# Reshaping a nanobody against the antitoxin RelB

A tyrosine on one of the target's strands lies at the heart of this site, surrounded by aromatic side chains from the starting nanobody. The target is the bacterial addiction module antitoxin RelB, and the site spans strand, helix and loop residues.

Target sequence: MAVTFTVRYHSKVVADDIPALSPTWKERVRGAVESKLTLTPENYGKPLRQSLHGYRKLRVGDYRVVFRIERETVYVLAILHRSVVYKKAEERVKGKTF

Starting nanobody: QVQLQESGGGLVQAGGSLRLSCTASGRTFSFLTMGWFRQAPGKEREFVATVGWSGRRTDYADSVKGRFTISRDNAKNTVYLQMNSLKPEDTAVYYCAASYSLGVRPREDYDYWGQGTQVTVSS

Predicted structure:
């Protein structure tokens, strides 16, 4: 039986990122996370460096899903527009944990 | 904040059916994993069923498999529990629950809860 990964969100993704998405972007991001990150998440997203070492960045149109993989869980750090994602993800990794 | 409201509970004879509904507030329903739990008098709250964001990923407690069906309507911000072939041991308060996490089962992974609706199955 294929392993299905659990997805967990950083508190700011729940409080800020998801509510800020338009209905269309909510559907696109949700679909991408379900189809790409729940079965073989290691096949998706570009590895990040420096302060975001261990994280990956999945492109969904103008948005980026920053995530890491630990055991059978995908931890989503940010769902943000490409123009701000790196700076805000760096702030989050230095702050509160999941 | 997500607020959950259950409805559809009641009294039914063994072998009968009931359909529970749970409506969620807010505009993030499509990112919520929805679940049903139940608690009989003197017992701990136990998992009944869960449904993922799109409705495709479902899971059930062994005691209800084949009899209960969880479903959701994202347009109506509503999750359902269709309960067929009810038994007296299904008597409990049924709680709707929600989590932003996907693929979760223990009650500790659910962050939002309704107030519950009583289901009583008479013999």

Every structure and outcome here comes from computer prediction, and none from a laboratory measurement. Residues are numbered sequentially along each chain, without an antibody numbering scheme. Each mutant is built from and compared with the reference, meaning the best design so far.

At the start, the binder's CDR1 lies against target helix residues, CDR2 reaches target E34, and CDR3 runs along the strand carrying target V7, R8 and Y9.

## W to E at position 53 and Y to F at position 100

What happens when CDR2 takes a glutamate and a CDR3 tyrosine loses its hydroxyl?

The mutant is predicted to bind far worse, and no reliable complex emerges. In the reference, binder W53 covers target V7, Y9, R30, V33 and E34, while binder Y100 rests on Y9, V14 and I18. A negative charge beside E34 and nonpolar groups could be costly, but the two changes cannot be judged separately.

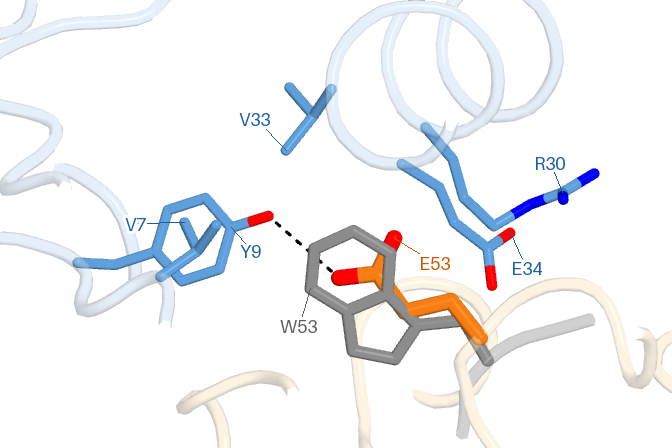
W to E at position 53 near target V7, Y9, R30, V33 and E34, with the old side chain gray, the new one orange and target residues blue. Here and below, any dashes link polar atoms that lie close in one sampled model; only those that persist from model to model count as bonds in the text.

## F to W at position 31 and S to A at position 101

How does a larger ring in CDR1 fare alongside an alanine in CDR3?

The pair is predicted to be advantageous and becomes the reference. Binder W31 keeps the phenylalanine's contacts with target Y9, I18, K26, V29 and R30, reaches I79, and hydrogen-bonds to the K26 backbone. Binder A101 only grazes target V7 and R8, where serine rested against R8. Binder T28 also loses target P19, and binder Y100 loses Y9. The indole's size and NH group offer a plausible explanation, though neither change is tested alone.

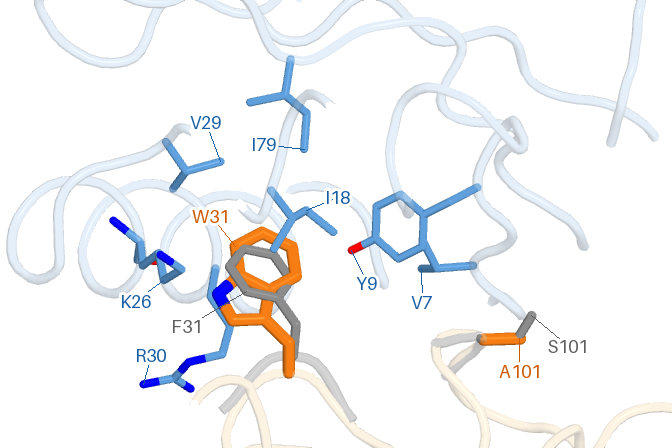
F to W at position 31 and S to A at position 101, with target V7, Y9, I18, K26, V29, R30 and I79.

## G to Q at position 103

Can glutamine replace this CDR3 glycine?

The change is predicted to be severely damaging. The backbone of binder G103 hydrogen-bonds to target T6, whereas the mutant has no dependable placement. Glutamine may fit poorly so close to the strand.

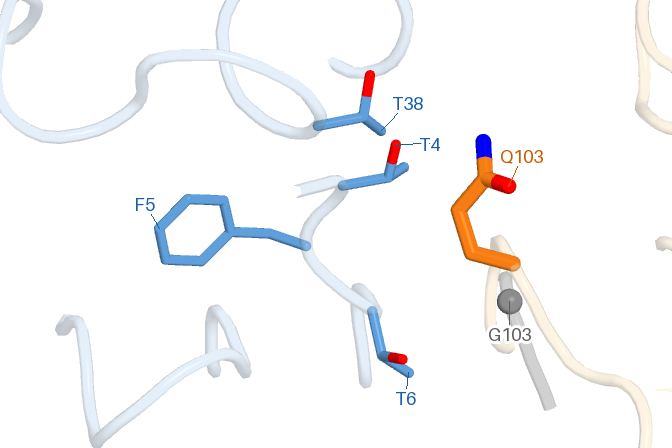
G to Q at position 103, beside target T4, F5, T6 and T38.

## V to N at position 104

What does a polar amide do in place of this CDR3 valine?

It makes a much poorer predicted binder, with no convincing bound arrangement. Binder V104 only brushes target T6 and R8, so contacts do not explain the loss. Valine may help shape the loop.

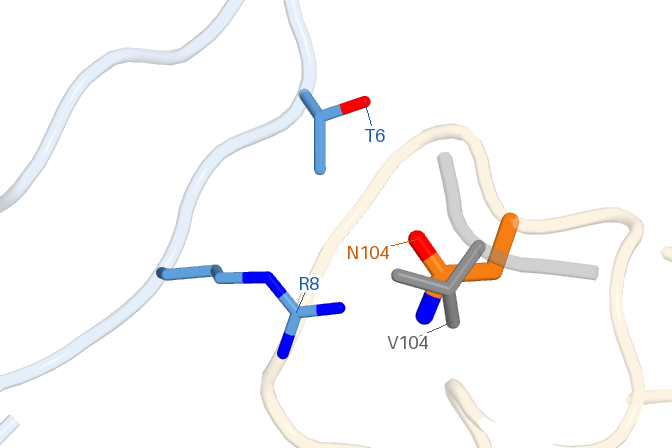
V to N at position 104, near target T6 and R8.

## G to S at position 103

How does a small serine fare in the glycine's place?

This mutant is also predicted to bind far worse. Its position on the target is uncertain, leaving no evidence that the backbone bond to target T6 survives. Keeping the side chain small is apparently not enough.

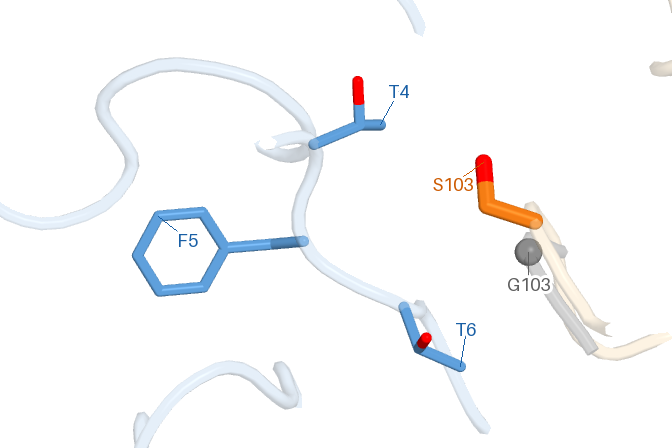
G to S at position 103, beside target T4, F5 and T6.

## S to Q at position 30

What comes of lengthening this polar CDR1 residue?

The change is predicted to weaken binding. Binder S30 scarcely meets target R30, while Q30 lies against it and hydrogen-bonds to it through the binder backbone. These added contacts leave the decline unexplained.

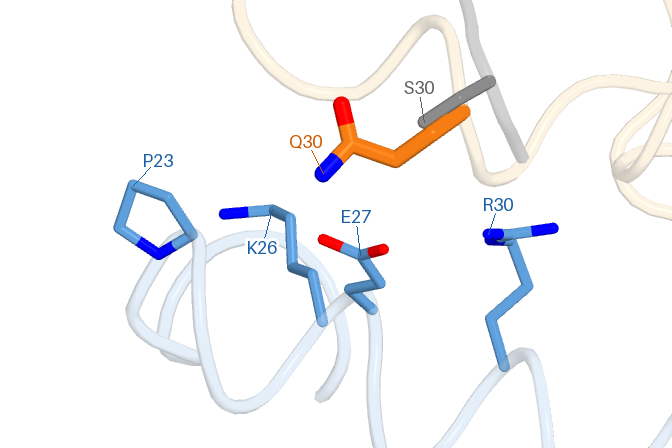
S to Q at position 30, near target P23, K26, E27 and R30.

## D to F at position 109

Can an aromatic ring stand in for the CDR3 aspartate?

The mutant is a far poorer predicted binder. Binder D109 forms a salt bridge with target R8, but phenylalanine makes only glancing contact. Losing the charge pair is the likely cost.

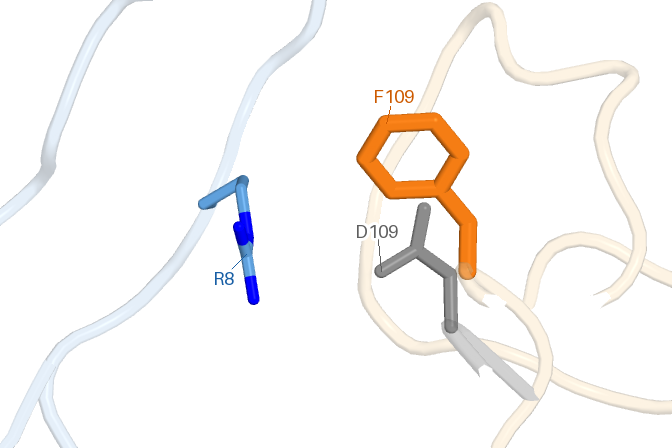
D to F at position 109, opposite target R8.

## G to R at position 103

What about a long, positively charged residue here in CDR3?

Arginine is predicted to weaken binding greatly. The glycine's backbone bond to target T6 gives way to a complex that cannot be modelled with confidence. Length or charge could be responsible.

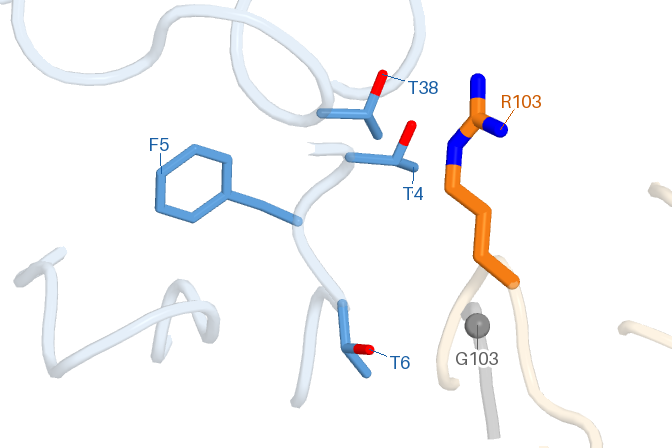
G to R at position 103, beside target T4, F5, T6 and T38.

## D to Y at position 109

How does tyrosine compare with the aspartate?

It is predicted to bind worse, though the loss is smaller than with phenylalanine. Binder Y109 lies against target R8, which may partly compensate for the missing salt bridge.

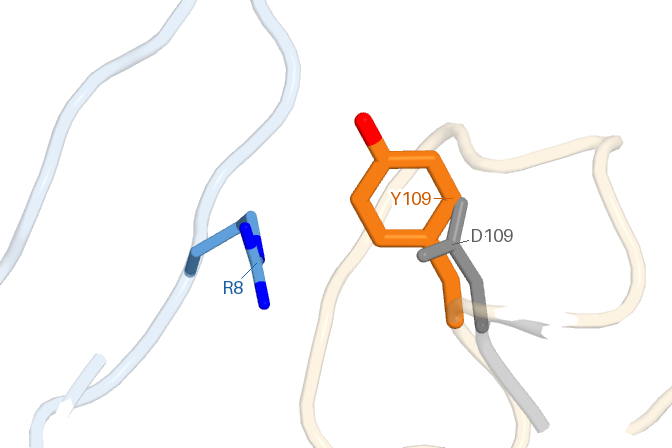
D to Y at position 109, opposite target R8.

## R to I at position 57

What follows when this CDR2 arginine becomes nonpolar?

The change is predicted to be tolerated, with no clear gain, so the reference stays. Binder R57 touches target T4 and hydrogen-bonds to the F5 backbone, whereas I57 leans on V3 and E34. Binder S30 also gains a hydrogen bond to target R30. The new contacts may offset the old.

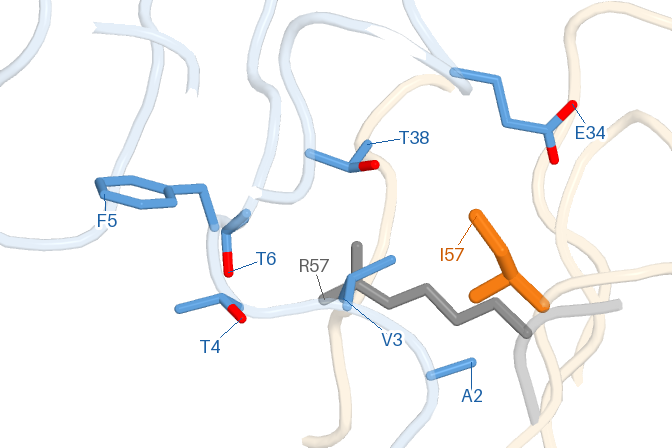
R to I at position 57, among target V3, T4, F5, E34 and T38.

## W to K at position 31

Can lysine take over from the CDR1 tryptophan?

The change is predicted to be highly damaging, and the bound position becomes uncertain. Binder W31 nestles among target Y9, I18, V29 and I79, flanked by K26 and R30. Lysine probably fills this space poorly while bringing a positive charge close to those basic residues.

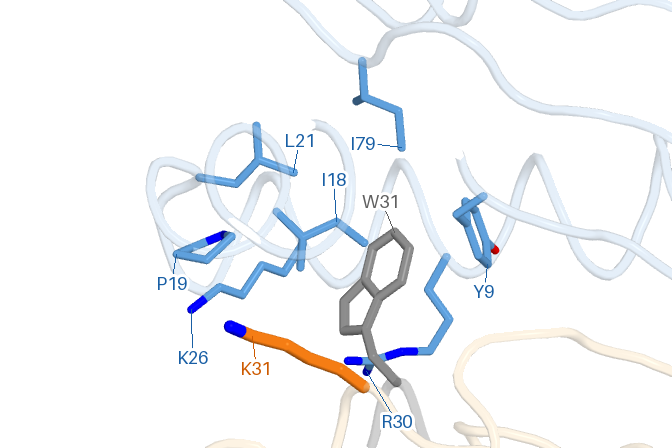
W to K at position 31, among target Y9, I18, L21, K26, R30 and I79.

## S to N at position 54

What happens when an amide replaces this CDR2 hydroxyl?

The mutant is predicted to bind much worse. Binder S54 hydrogen-bonds to target E34, which N54 hardly reaches. Binder W53 picks up a bond to E34 and contact with target G31, but leaves Y9 and V33. Binder Y100 regains target Y9, while W31 loses its bond to the K26 backbone. The short hydroxyl seems to help seat the wider interface.

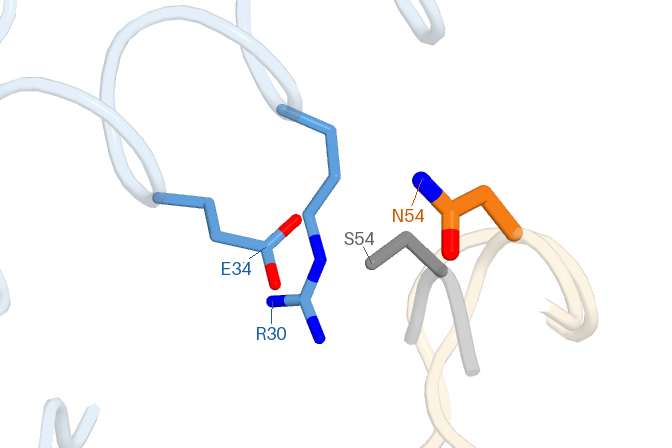
S to N at position 54, near target R30 and E34.

## S to T at position 30 and D to N at position 109

How do two conservative changes in CDR1 and CDR3 fare together?

They are predicted to weaken binding sharply, yielding no trustworthy complex. Binder S30 has little contact with target R30, while D109 pairs with target R8. Neutral asparagine cannot make that salt bridge, which fits the other losses at 109, but threonine may also contribute.

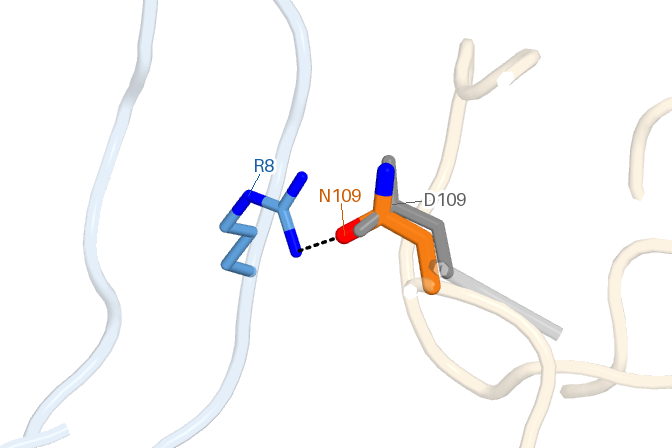
D to N at position 109, opposite target R8.

## W to V at position 53

What does a compact valine do in place of the CDR2 tryptophan?

It makes a better predicted binder, which becomes the reference. Binder V53 keeps target R30 and E34 but gives up Y9 and V33. Elsewhere, binder S30 settles against target R30, Y100 against Y9, and L102 against E34, while R57 leaves T4. Removing bulk may let the neighboring loops sit closer.

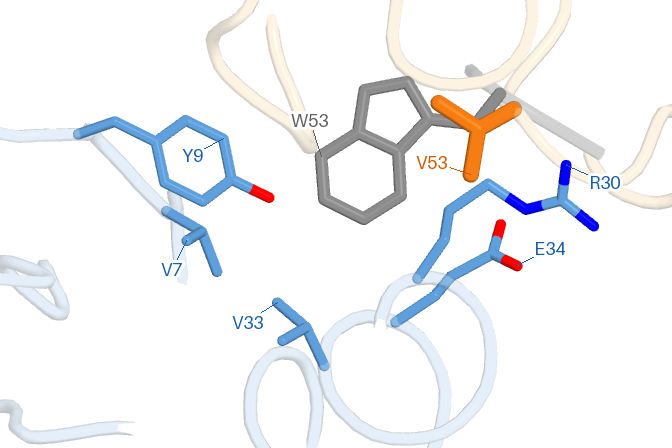
W to V at position 53, near target V7, Y9, R30, V33 and E34.

## G to N at position 103

How does asparagine fare at this CDR3 position?

It is predicted to strengthen binding and is carried forward. In the current reference, binder G103 only skims target T6. N103 bonds to T6 through its backbone, hydrogen-bonds to the target F5 backbone, and rests on T38. Binder S30 loses its packing against target R30, and L102 its contact with E34.

The short amide may have just the reach this strand needs. However, glutamine, serine and arginine are all tested with W53 present, so the valine there could also matter.

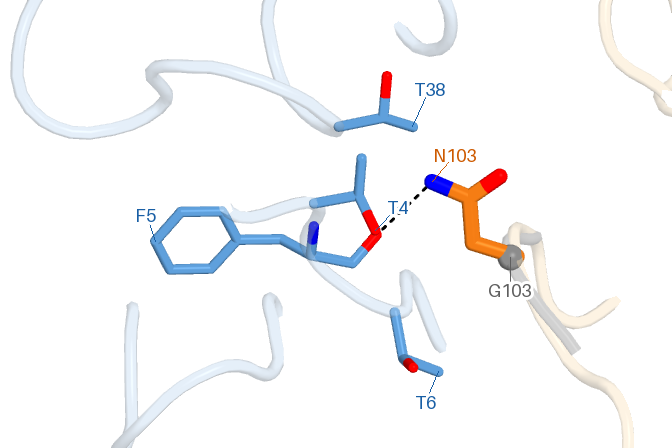
G to N at position 103, beside target T4, F5, T6 and T38.

## W to F at position 31 and Y to F at position 110

What results from placing phenylalanine in both CDR1 and CDR3?

The mutant is a much poorer predicted binder. Binder F31 retains target I18, K26, V29 and R30, but loses Y9, L21, I79 and the bond to the K26 backbone. Binder S54 loses its bond to target E34, while T28 regains P19. Position 110 has no stable target contact either way. This points toward the lost tryptophan, although an indirect effect from 110 remains possible.

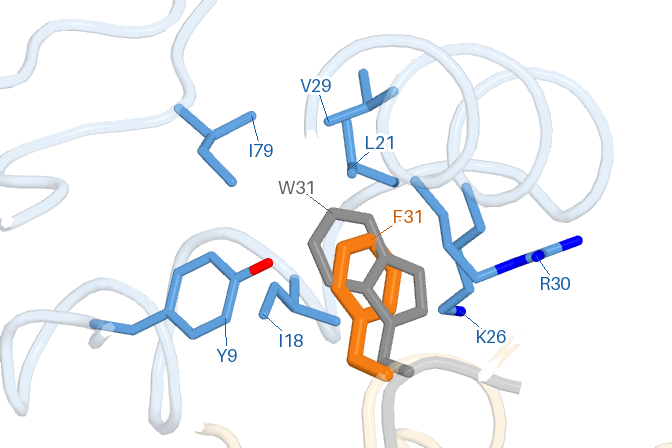
W to F at position 31, among target Y9, I18, L21, K26, V29, R30 and I79.

## The resulting design

The best design carries F to W at position 31, W to V at position 53, S to A at position 101 and G to N at position 103. It is predicted to bind far better than the start, with a confidently modelled interface.

Final nanobody: QVQLQESGGGLVQAGGSLRLSCTASGRTFSWLTMGWFRQAPGKEREFVATVGVSGRRTDYADSVKGRFTISRDNAKNTVYLQMNSLKPEDTAVYYCAASYALNVRPREDYDYWGQGTQVTVSS

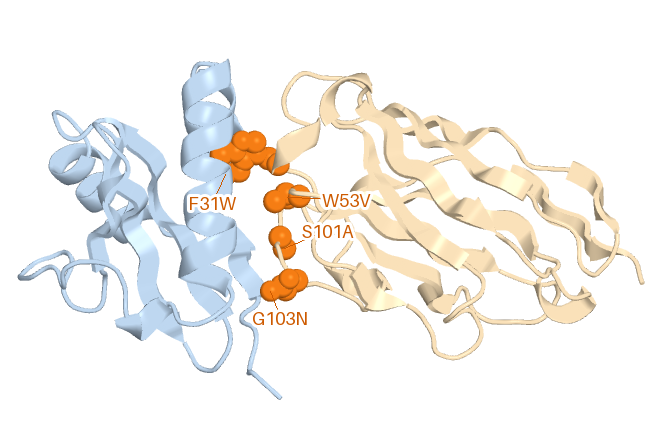
The final complex, with the target pale blue, the binder pale orange and side chains that differ from the start as orange spheres.

## What this target wants from a binder

The predictions favor a large aromatic residue at binder position 31, preferably tryptophan, which fills the space around target Y9, I18, L21, V29 and I79 and bonds to the K26 backbone. Binder Y100 adds coverage of target Y9 and V14. In CDR2, they favor compact valine at 53 and serine at 54 for the hydrogen bond to target E34.

Along the target strand, the favored arrangement pairs the binder L102 backbone with V7, places asparagine at 103 against F5 and T6, and keeps aspartate at 109 opposite R8. Binder position 57 accepts arginine or isoleucine.

The predictions argue against lysine at binder position 31, asparagine at 54 or 104, glutamine at 30, and losing the negative charge at 109. They also disfavor glutamine, serine and arginine at 103, at least with tryptophan at 53.